# Antibody Fv mutants against a bacterial four helix bundle protein

Target, a bacterial four helix bundle protein: MKEKAFDLESRLITFAVRIIRTAEALPRTPTGNHIRNQLLRCGTSPAPNYAEAQSAESRADFSHKLKIVLKELRETRVWLLMIQQTGLIKPVNSLDALVHETNELTAIFVASLKTTTKGRT

Starting Fv, with heavy and light chains each numbered sequentially: VH: DVQLVESGGGLVQPGGSRKLSCAASGFTFSNSKMHWVRQAPEMGLEWVAYISPGGTTKYYGDTVKGRFTISRDNPKNTLFLQMTSLRSEDTAMYYCARDRTRGDIDTQGLDYWGQGTSVTVSS VL: NIMLTQSPSSLAVSAGERVTMSCKSTQSLKGSIDDKYYLAWYQQKPGQSPKLLIYWASNRYSGVPDRFTGSGSGTDFTLTINSVQPEDLAVYYCHQSYDLHTFGGGTKLEIK

The predicted pose of the binder on its target:
């Protein structure tokens, strides 16, 4: 149980590191700066929110933290796609793996929330 | 072990259509970026199209944009190139090629190529 | 669009000689994220499909002999064959993957 949670937390930290490197590669223009700030905010927050969820004092608190994680992952995906479609990071296909990982993490948290919700009914 | 086998070539009239297939085996096809590259007789290589592992992102060379469509069927390990409005300039050997990404070591080379399938556009 | 210019278009050398060929890009091929140069080299022997030799300008692909060396940065890249062998008869292509994909026109290597 705790080793599985640690593995996912480590995966989210690795994801955040990849987000930080992507954000730092954006051009130092008004557009690049705007996207950098948004991507940093949403892409790095899943890790600390999941880490806090592991210390949740109630199922409702746990579920709330997971919803925050899911929201931020969905937003991160959209910012990454905008970067790809505008060509602000080259090669454009260099972000394919990060977009794929964002989708995989999203699916994990969707499944986790379904389990938590079903336990209430 | 890795194999890529193209098919579907042949003689086509100008303005015609043709769909090429590439059967993949010996690797996890659904994790691989894939390309079509062509080579006209006695000429060099020309990149035609790219498709992402999930099939959601596609890019085309300027000479084929709007006329060619790349697609993939991951459950069947098959890559496709739908060609329309064919011209004599499209006469070439068509290769499918793998662009592999491995874990922490990403390569940006086309590391496996098929033997090719020939398309001839002639009146 | 990025253009790649290869030179010379052809050359002939004796076995054992050192061969150098050039690929020049109209713009830098340095990646945004990883500072790698997105330039690859391929060998195409007569009647065969191309084979990958070099990726990221200087990294030998698995199984490629040590006599093949890629070098260069920015816009200027070089493939060197140290002590050419008879089986190296081929056309050599460079390929950029920085902004979509472009191949150079090729350098044909013949063995005297």
């Amino acid at each position: 149980m705790k080793e599985k949670a640690f593995d996912l937390e480590s995966r989210l930290i690795t994801f955040a590191v990849r987000i930080i490197r992507t954000a730092e590669a954006l051009p130092r223009t008004p557009t690049g700066n705007h996207i950098r700030n948004q991507l940093l905010r949403c892409g790095t927050s899943p890790a600390p929110n999941y880490a806090e969820a592991q210390s949740a004092e109630s199922r409702a608190d746990f579920s709330h933290k997971l919803k925050i994680v899911l929201k931020e992952l969905r937003e991160t995906r959209v910012w990454l796609l905008m970067i790809q479609q505008t060509g602000l990071i080259k090669p454009v296909n260099s972000l394919d793996a990060l977009v794929h990982e964002t989708n995989e993490l999203t699916a994990i948290f969707v499944a986790s929330l379904k389990t938590t919700t079903k336990g209430r009914t | 072990d890795v194999q890529l086998v193209e098919s579907g070539g042949g003689l086509v009239q100008p303005g015609g259509s043709r769909k090429l297939s590439c059967a993949a085996s010996g690797f996890t096809f659904s994790n691989s970026k894939m390309h079509w590259v062509r080579q006209a007789p006695e000429m060099g290589l020309e990149w035609v199209a790219y498709i992402s592992p999930g099939g959601t992102t596609k890019y085309y060379g300027d000479t084929v944009k709007g006329r060619f469509t790349i697609s993939r069927d991951n459950p069947k390990n098959t890559l496709f190139l739908q060609m329309t409005s064919l011209r004599s300039e499209d006469t070439a050997m068509y290769y499918c090629a793998r662009d592999r990404t491995r874990g922490d070591i990403d390569t940006q080379g086309l590391d496996y190529w098929g033997q090719g399938t020939s398309v001839t556009v002639s009146s | 669009n990025i253009m790649l210019t290869q030179s010379p278009s052809s050359l002939a050398v004796s076995a054992g000689e050192r061969v150098t060929m050039s690929c020049k890009s109209t713009q830098s091929l340095k990646g945004s994220i990883d500072d790698k140069y997105y330039l690859a080299w391929y060998q195409q022997k007569p009647g065969q499909s191309p084979k990958l030799l070099i990726y990221w300008a200087s990294n030998r692909y698995s199984g490629v002999p040590d006599r093949f060396t890629g070098s260069g940065s920015g816009t200027d890249f070089t493939l060197t064959i140290n002590s050419v062998q008879p089986e190296d008869l081929a056309v050599y292509y460079c390929h950029q993957s920085y902004d979509l994909h472009t191949f150079g026109g090729g350098t044909k290597l013949e063995i005297k």

All structures and binding changes here were computed predictions, not measurements.

## 1. Light S32R

Light S32 lay against target I89 and K90 and hydrogen-bonded to the K90 backbone. Compared with the starting design, the S32R mutant showed a loss of predicted affinity and was dropped.

The arginine touched target A25 instead, and the bonds to K90 disappeared, as did the contacts of heavy K33 and Y50 with target N93. A long, positive side chain probably fitted poorly beside this lysine-bearing loop.

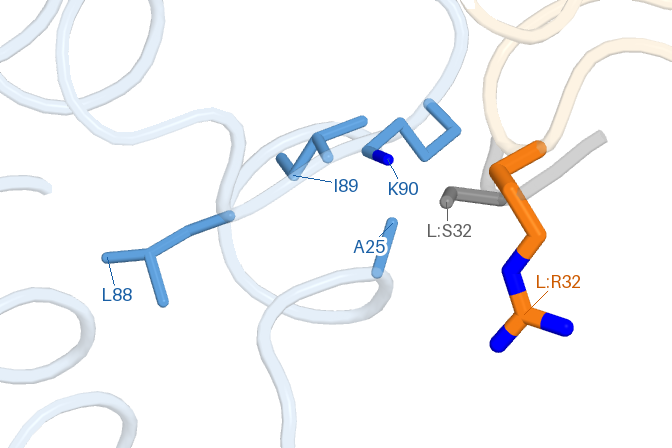
Light S32R beside target A25, L88, I89 and K90, with the old side chain gray, the new one orange and target residues blue. Here and below, any dashes link polar atoms that lie close in one sampled model; some don't hold up in repeat predictions, and the text doesn't count them.

## 2. Heavy I105E / light I33L

Heavy I105 had no stable contact with the target, while light I33 rested on target I89. The pair's predicted effect on binding was favorable, and this mutant became the current lead.

Light L33 reached target A25 as well as I89. Heavy E105 stayed out of contact, but heavy D104 met target A97, and heavy D106 met target P91 and the S94 backbone. Heavy K33 and Y50 loosened from target N93. Leucine may have fitted the nonpolar patch better, although the two mutations were not tested separately.

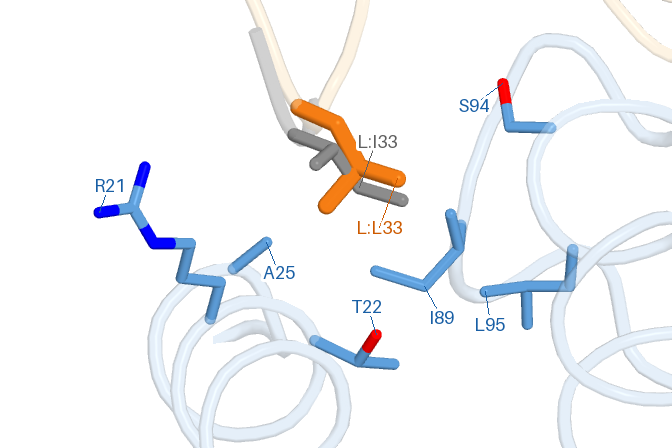
Light I33L among target R21, T22, A25, I89, S94 and L95.

## 3. Heavy Y50F / light L100K

Heavy Y50 only grazed target N93 and D96, and light L100 brushed target V92. The mutant's modelled grip was about as tight as before, and the current lead was kept.

Neither new residue held a contact. Light L33 gained target T22 and L95, while heavy D106 lost target P91 and S94. These changes may have offset each other, and both mutated positions appeared peripheral.

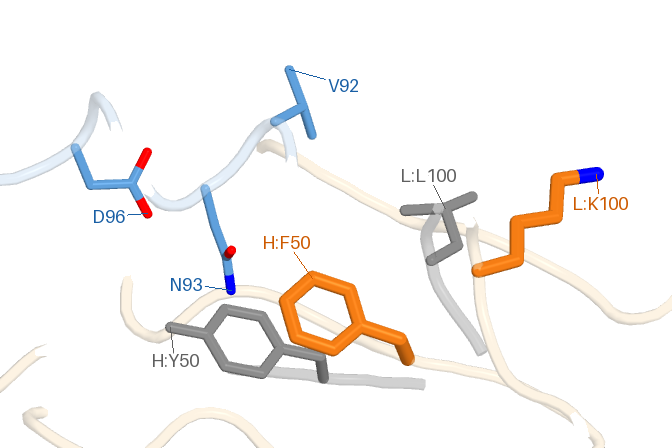
Heavy Y50F and light L100K near target V92, N93 and D96.

## 4. Light Y38W

Light Y38 sat against target P91. Relative to the current lead, the binder carrying Y38W gained predicted affinity, and the mutation was carried forward.

The tryptophan kept the same partner. Light L33 added target T22 and L95, while heavy D106 gave up target P91 and a hydrogen bond to S94. Proline stacks well on aromatic rings, and the broader indole probably offered it a better surface.

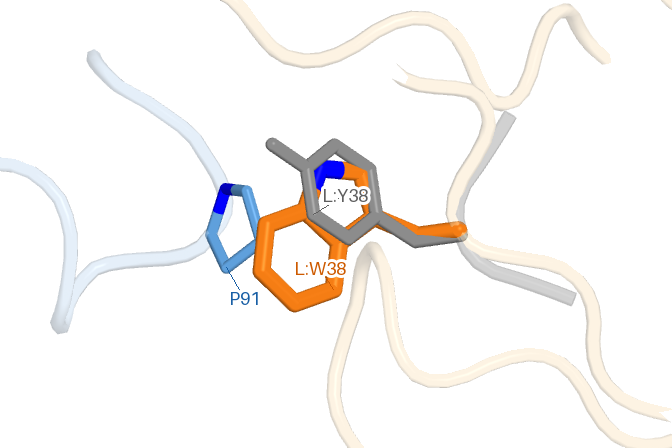
Light Y38W beside target P91.

## 5. Light L33I/D99N

Light L33 touched target T22, I89, S94 and L95, and light D99 formed a salt bridge with target K90. The computed effect on binding was strongly unfavorable, so neither mutation was kept.

The binder shifted, bringing heavy Y50 and T57 onto target D96. Light I33 reached only target A25 and I89, and light N99 lay against target V92. Losing the charge that paired with K90 and changing the fit at light 33 could both have contributed.

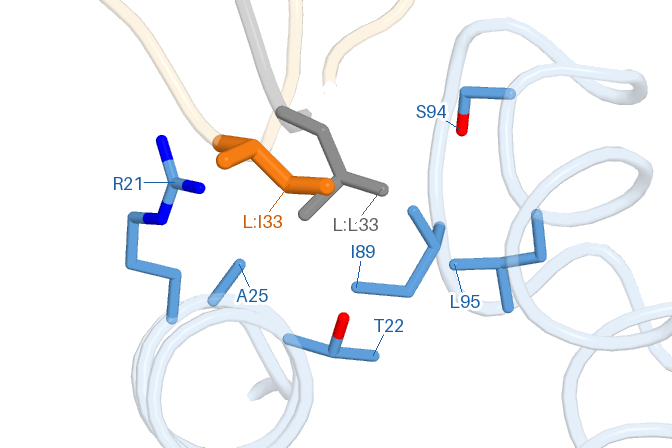
Light L33I among target R21, T22, A25, I89, S94 and L95.

## 6. Light W38Y/Y98D

Light W38 covered target P91, and light Y98 lay along target K90. The mutant's predicted grip was looser than that of the current lead, which stayed in place.

Both positions kept their partners, and light D98 added a backbone hydrogen bond with target V92. Heavy Y59 and D106 also gained contacts, but light L33 lost target T22, S94 and L95. Undoing the tryptophan likely explained part of the decline, leaving the aspartate's share uncertain.

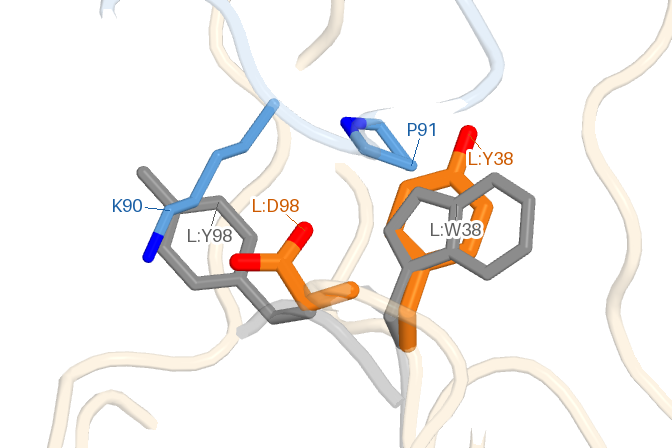
Light W38Y and Y98D beside target K90 and P91.

## 7. Heavy K33L

Heavy K33 made only glancing contact with target N93 and D96. Against the current lead, K33L showed a loss of modelled affinity and was set aside.

The leucine skimmed the same residues, and light L33 lost target T22. The contacts explained little, though removing a positive charge near target D96 may have cost some attraction.

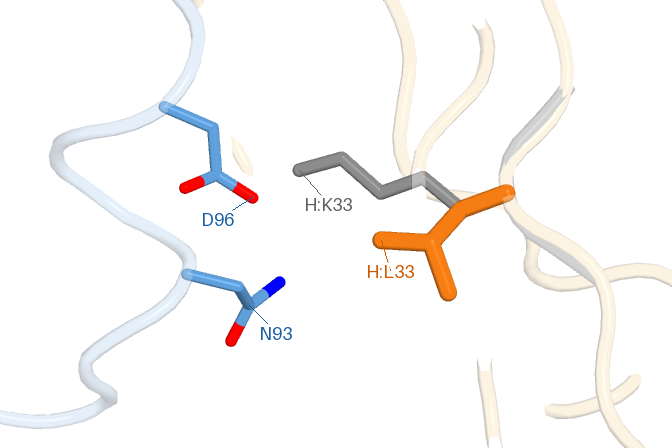
Heavy K33L near target N93 and D96, with the old binder laid onto the new pose.

## 8. Heavy D104E / light D34G

Heavy D104 brushed target A97 and H100, while light D34 had no lasting target contact. The predicted effect on binding was highly unfavorable, and the current lead was retained.

Heavy E104 formed a salt bridge with target R18, but the binder moved and light L33 lost target T22, S94 and L95. The glutamate may have drawn the binder away, or the glycine may have loosened the loop carrying light L33. The new salt bridge evidently did not compensate.

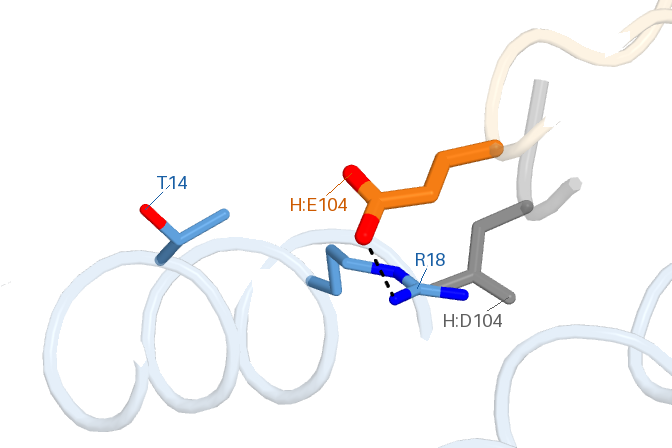
Heavy D104E near target T14 and R18, with the old binder superimposed on the new pose.

## 9. Heavy G109A / light S32D

Heavy G109 had no regular target partner, and light S32 still touched target I89 and K90, bonding to the K90 backbone. The mutant's modelled grip was tighter than before, making it the current lead.

Light D32 preserved the serine's contacts, and heavy A109 made none. Heavy D106 gained a hydrogen bond to target N93 while approaching the like-charged target D96, and light L33 lost target T22. Aspartate may have complemented target K90, or alanine may have stiffened CDR-H3; their contributions could not be separated.

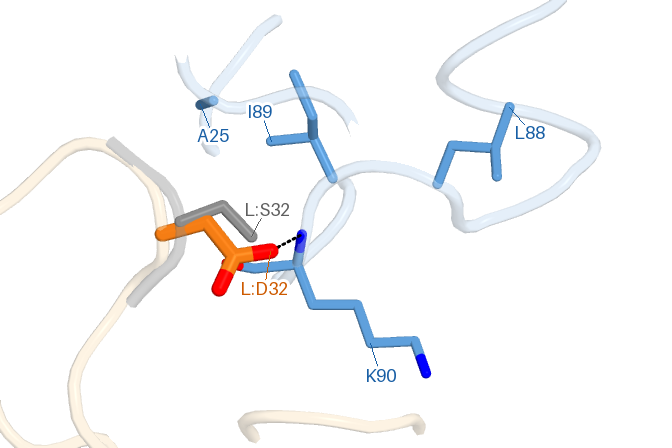
Light S32D beside target A25, L88, I89 and K90.

## 10. Light L33Y

Light L33 nestled among target A25, I89, S94 and L95. Compared with the current lead, L33Y showed a large loss of predicted affinity and was discarded.

The tyrosine touched target R21, A25 and S94 but no longer I89 or L95. Its rigid ring was probably too bulky to settle against these two nonpolar side chains.

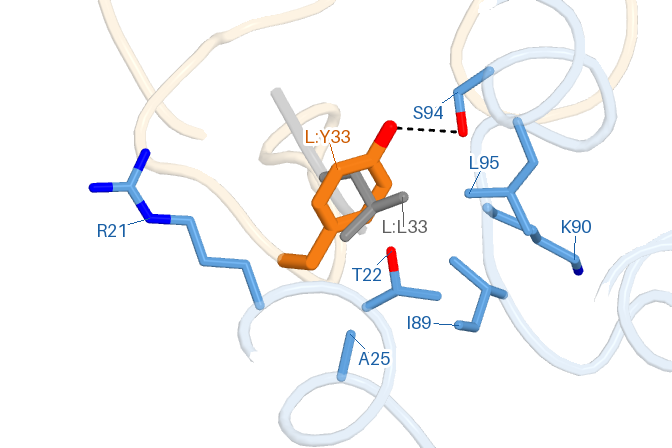
Light L33Y among target R21, A25, I89, S94 and L95.

## 11. Light D34E/Y98E

Light D34 grazed target S94, and light Y98 leaned on target K90. The computed effect on binding was very unfavorable, and the current lead stood.

In a shifted pose, light E34 made no stable contact and light E98 only skimmed target K90, P91 and V92. Light L33 also lost target L95. Although glutamate opposes lysine in charge, the tyrosine ring may have mattered more as a surface for the lysine's hydrocarbon stem. A cost from light D34E was also possible.

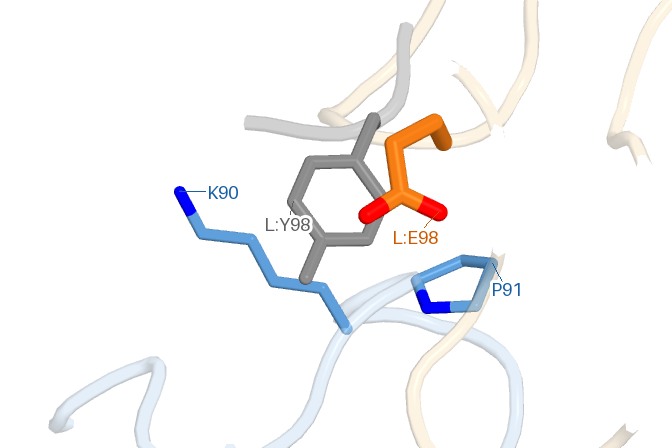
Light Y98E beside target K90 and P91.

## 12. Light D32G

Light D32 contacted target I89 and K90 and hydrogen-bonded to the K90 backbone. The glycine mutant's predicted grip was far looser than the current lead's, and it was not kept.

Light G32 scarcely reached target A25 and K90, and the binder repositioned, breaking the links from heavy K33 to target D96 and from heavy D106 to target N93. Even the backbone-to-backbone bond with K90 vanished, suggesting that a small side chain helped hold CDR-L1 in shape.

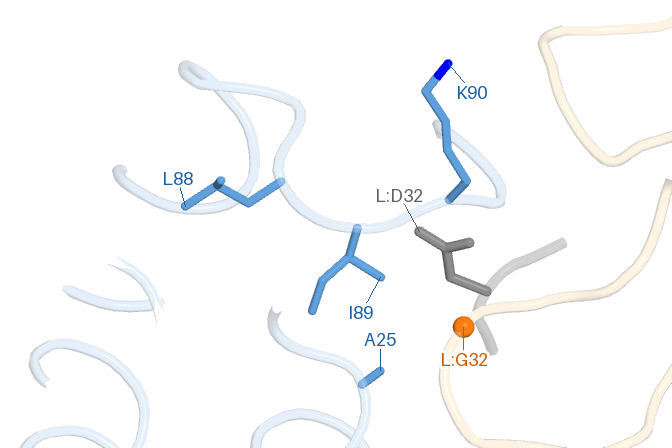
Light D32G beside target A25, L88, I89 and K90.

## 13. Heavy D106T / light Y98V

Heavy D106 hydrogen-bonded to target N93 and sat near target D96, while light Y98 supported target K90. The binder carrying both mutations had lower modelled affinity than the current lead and was dropped.

Heavy T106 only brushed target N93, and light V98 still touched K90. The lost hydrogen bond, the smaller surface of valine, or both presumably outweighed any relief of repulsion between the aspartates.

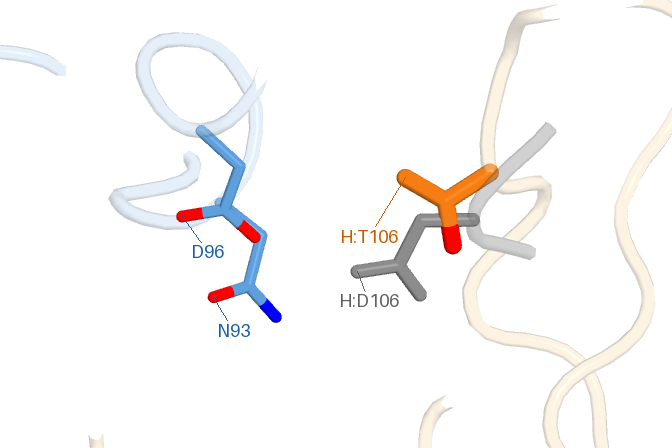
Heavy D106T near target N93 and D96.

## 14. Heavy Q108Y

Heavy Q108 lay against target N93 and hydrogen-bonded to it. The predicted effect of Q108Y on binding was unfavorable, leaving the current lead unchanged.

The tyrosine touched both target P91 and N93 but lacked the hydrogen bond. Glutamine's flexible amide probably suited the asparagine better than extra ring contact did.

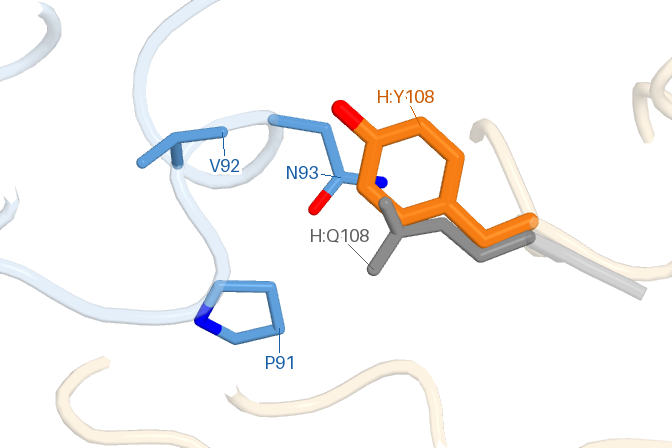
Heavy Q108Y near target P91, V92 and N93.

## 15. Light L33I/D99W

Light L33 sat among target A25, I89, S94 and L95, and light D99 paired with the charge of target K90. The mutant's computed grip was looser than before, so the current lead remained.

Light I33 lost target A25. Light W99 spread over target G87, K90 and V92 but could not form the salt bridge. The decline was milder than with light L33I/D99N, perhaps because of that broader contact, although the two mutants came from different leads.

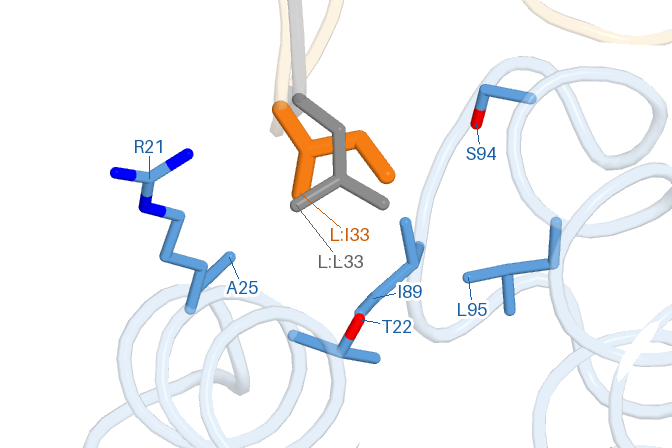
Light L33I among target R21, T22, A25, I89, S94 and L95.

## 16. Light W38F

Light W38 rested on target P91. Relative to the current lead, W38F lost predicted affinity and was not carried forward.

The phenylalanine still touched P91. Heavy Y50 engaged target N93 and D96, while heavy K33 lost its salt bridge to D96 and heavy D106 lost N93. As with tyrosine, the smaller ring seemed to seat the binder less well than tryptophan.

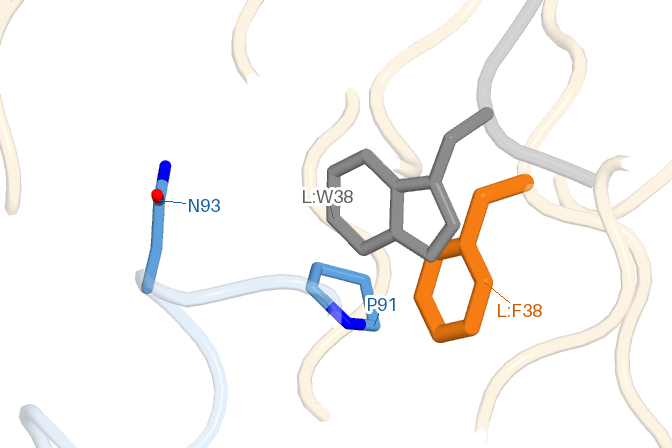
Light W38F beside target P91 and N93.

## 17. Light L33R/Y98D

Light L33 contacted target A25, I89, S94 and L95, and light Y98 flanked target K90. The modelled effect on binding was strongly unfavorable, and both mutations were dropped.

Light R33 kept target I89 and hydrogen-bonded to S94 but lost A25 and L95, while light D98 only grazed target K90 and P91. The binder shifted, parting heavy K33 from its salt bridge and heavy D106 from target N93. Placing charges at two sites of largely nonpolar contact was the likely cause.

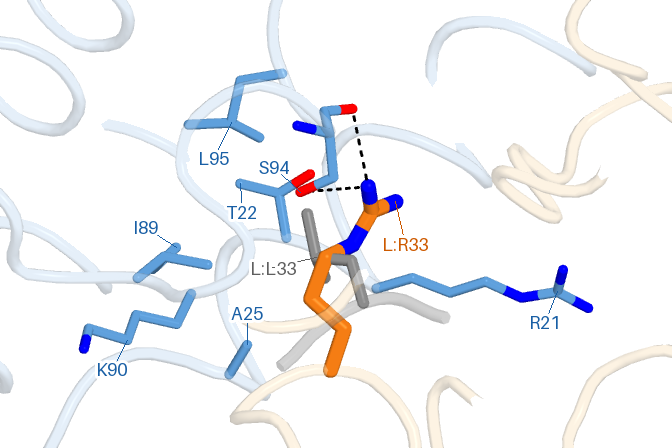
Light L33R among target R21, A25, I89, S94 and L95.

## The best design and what the predictions favored

Mutant 9 was the best design, with far stronger predicted binding than the start and a confidently modelled interface. It carried heavy I105E/G109A and light S32D/I33L/Y38W.

Final sequence: VH: DVQLVESGGGLVQPGGSRKLSCAASGFTFSNSKMHWVRQAPEMGLEWVAYISPGGTTKYYGDTVKGRFTISRDNPKNTLFLQMTSLRSEDTAMYYCARDRTRGDEDTQALDYWGQGTSVTVSS VL: NIMLTQSPSSLAVSAGERVTMSCKSTQSLKGDLDDKYWLAWYQQKPGQSPKLLIYWASNRYSGVPDRFTGSGSGTDFTLTINSVQPEDLAVYYCHQSYDLHTFGGGTKLEIK

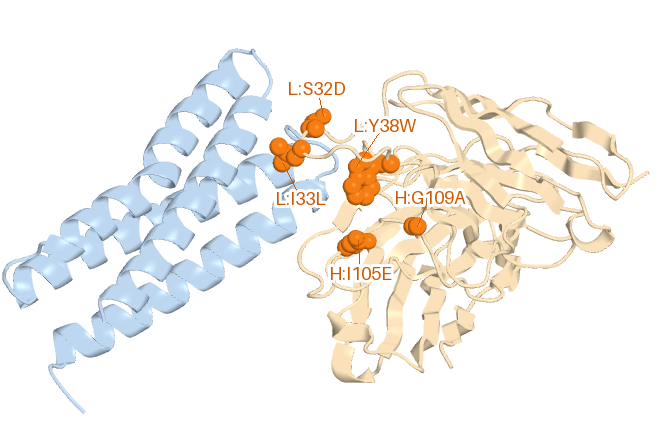
The whole final complex, with the target pale blue, the binder pale orange and side chains that differ from the start as orange spheres.

The predictions favored a light chain fitted closely to the target's I89–P91 loop. That meant a short polar side chain at light 32 to bond with the target K90 backbone, leucine at light 33 against target A25, I89 and L95, and tryptophan at light 38 on target P91. Target K90 appeared best served by the ring of light Y98 and the charge of light D99, though both were changed only alongside other mutations.

On the heavy chain, the predictions favored polar partners: K33 for target D96, and Q108 and probably D106 for target N93. Heavy Y59 touched target V92 but was never varied.

The changes to avoid, by these predictions, were glycine or arginine at light 32, bulk and possibly charge at light 33, smaller rings at light 38, acidic residues at light 98, and removal of the charge at light 99 or heavy 33. Every mutant that shifted the overall pose was predicted to bind far more weakly, whatever new contacts it made.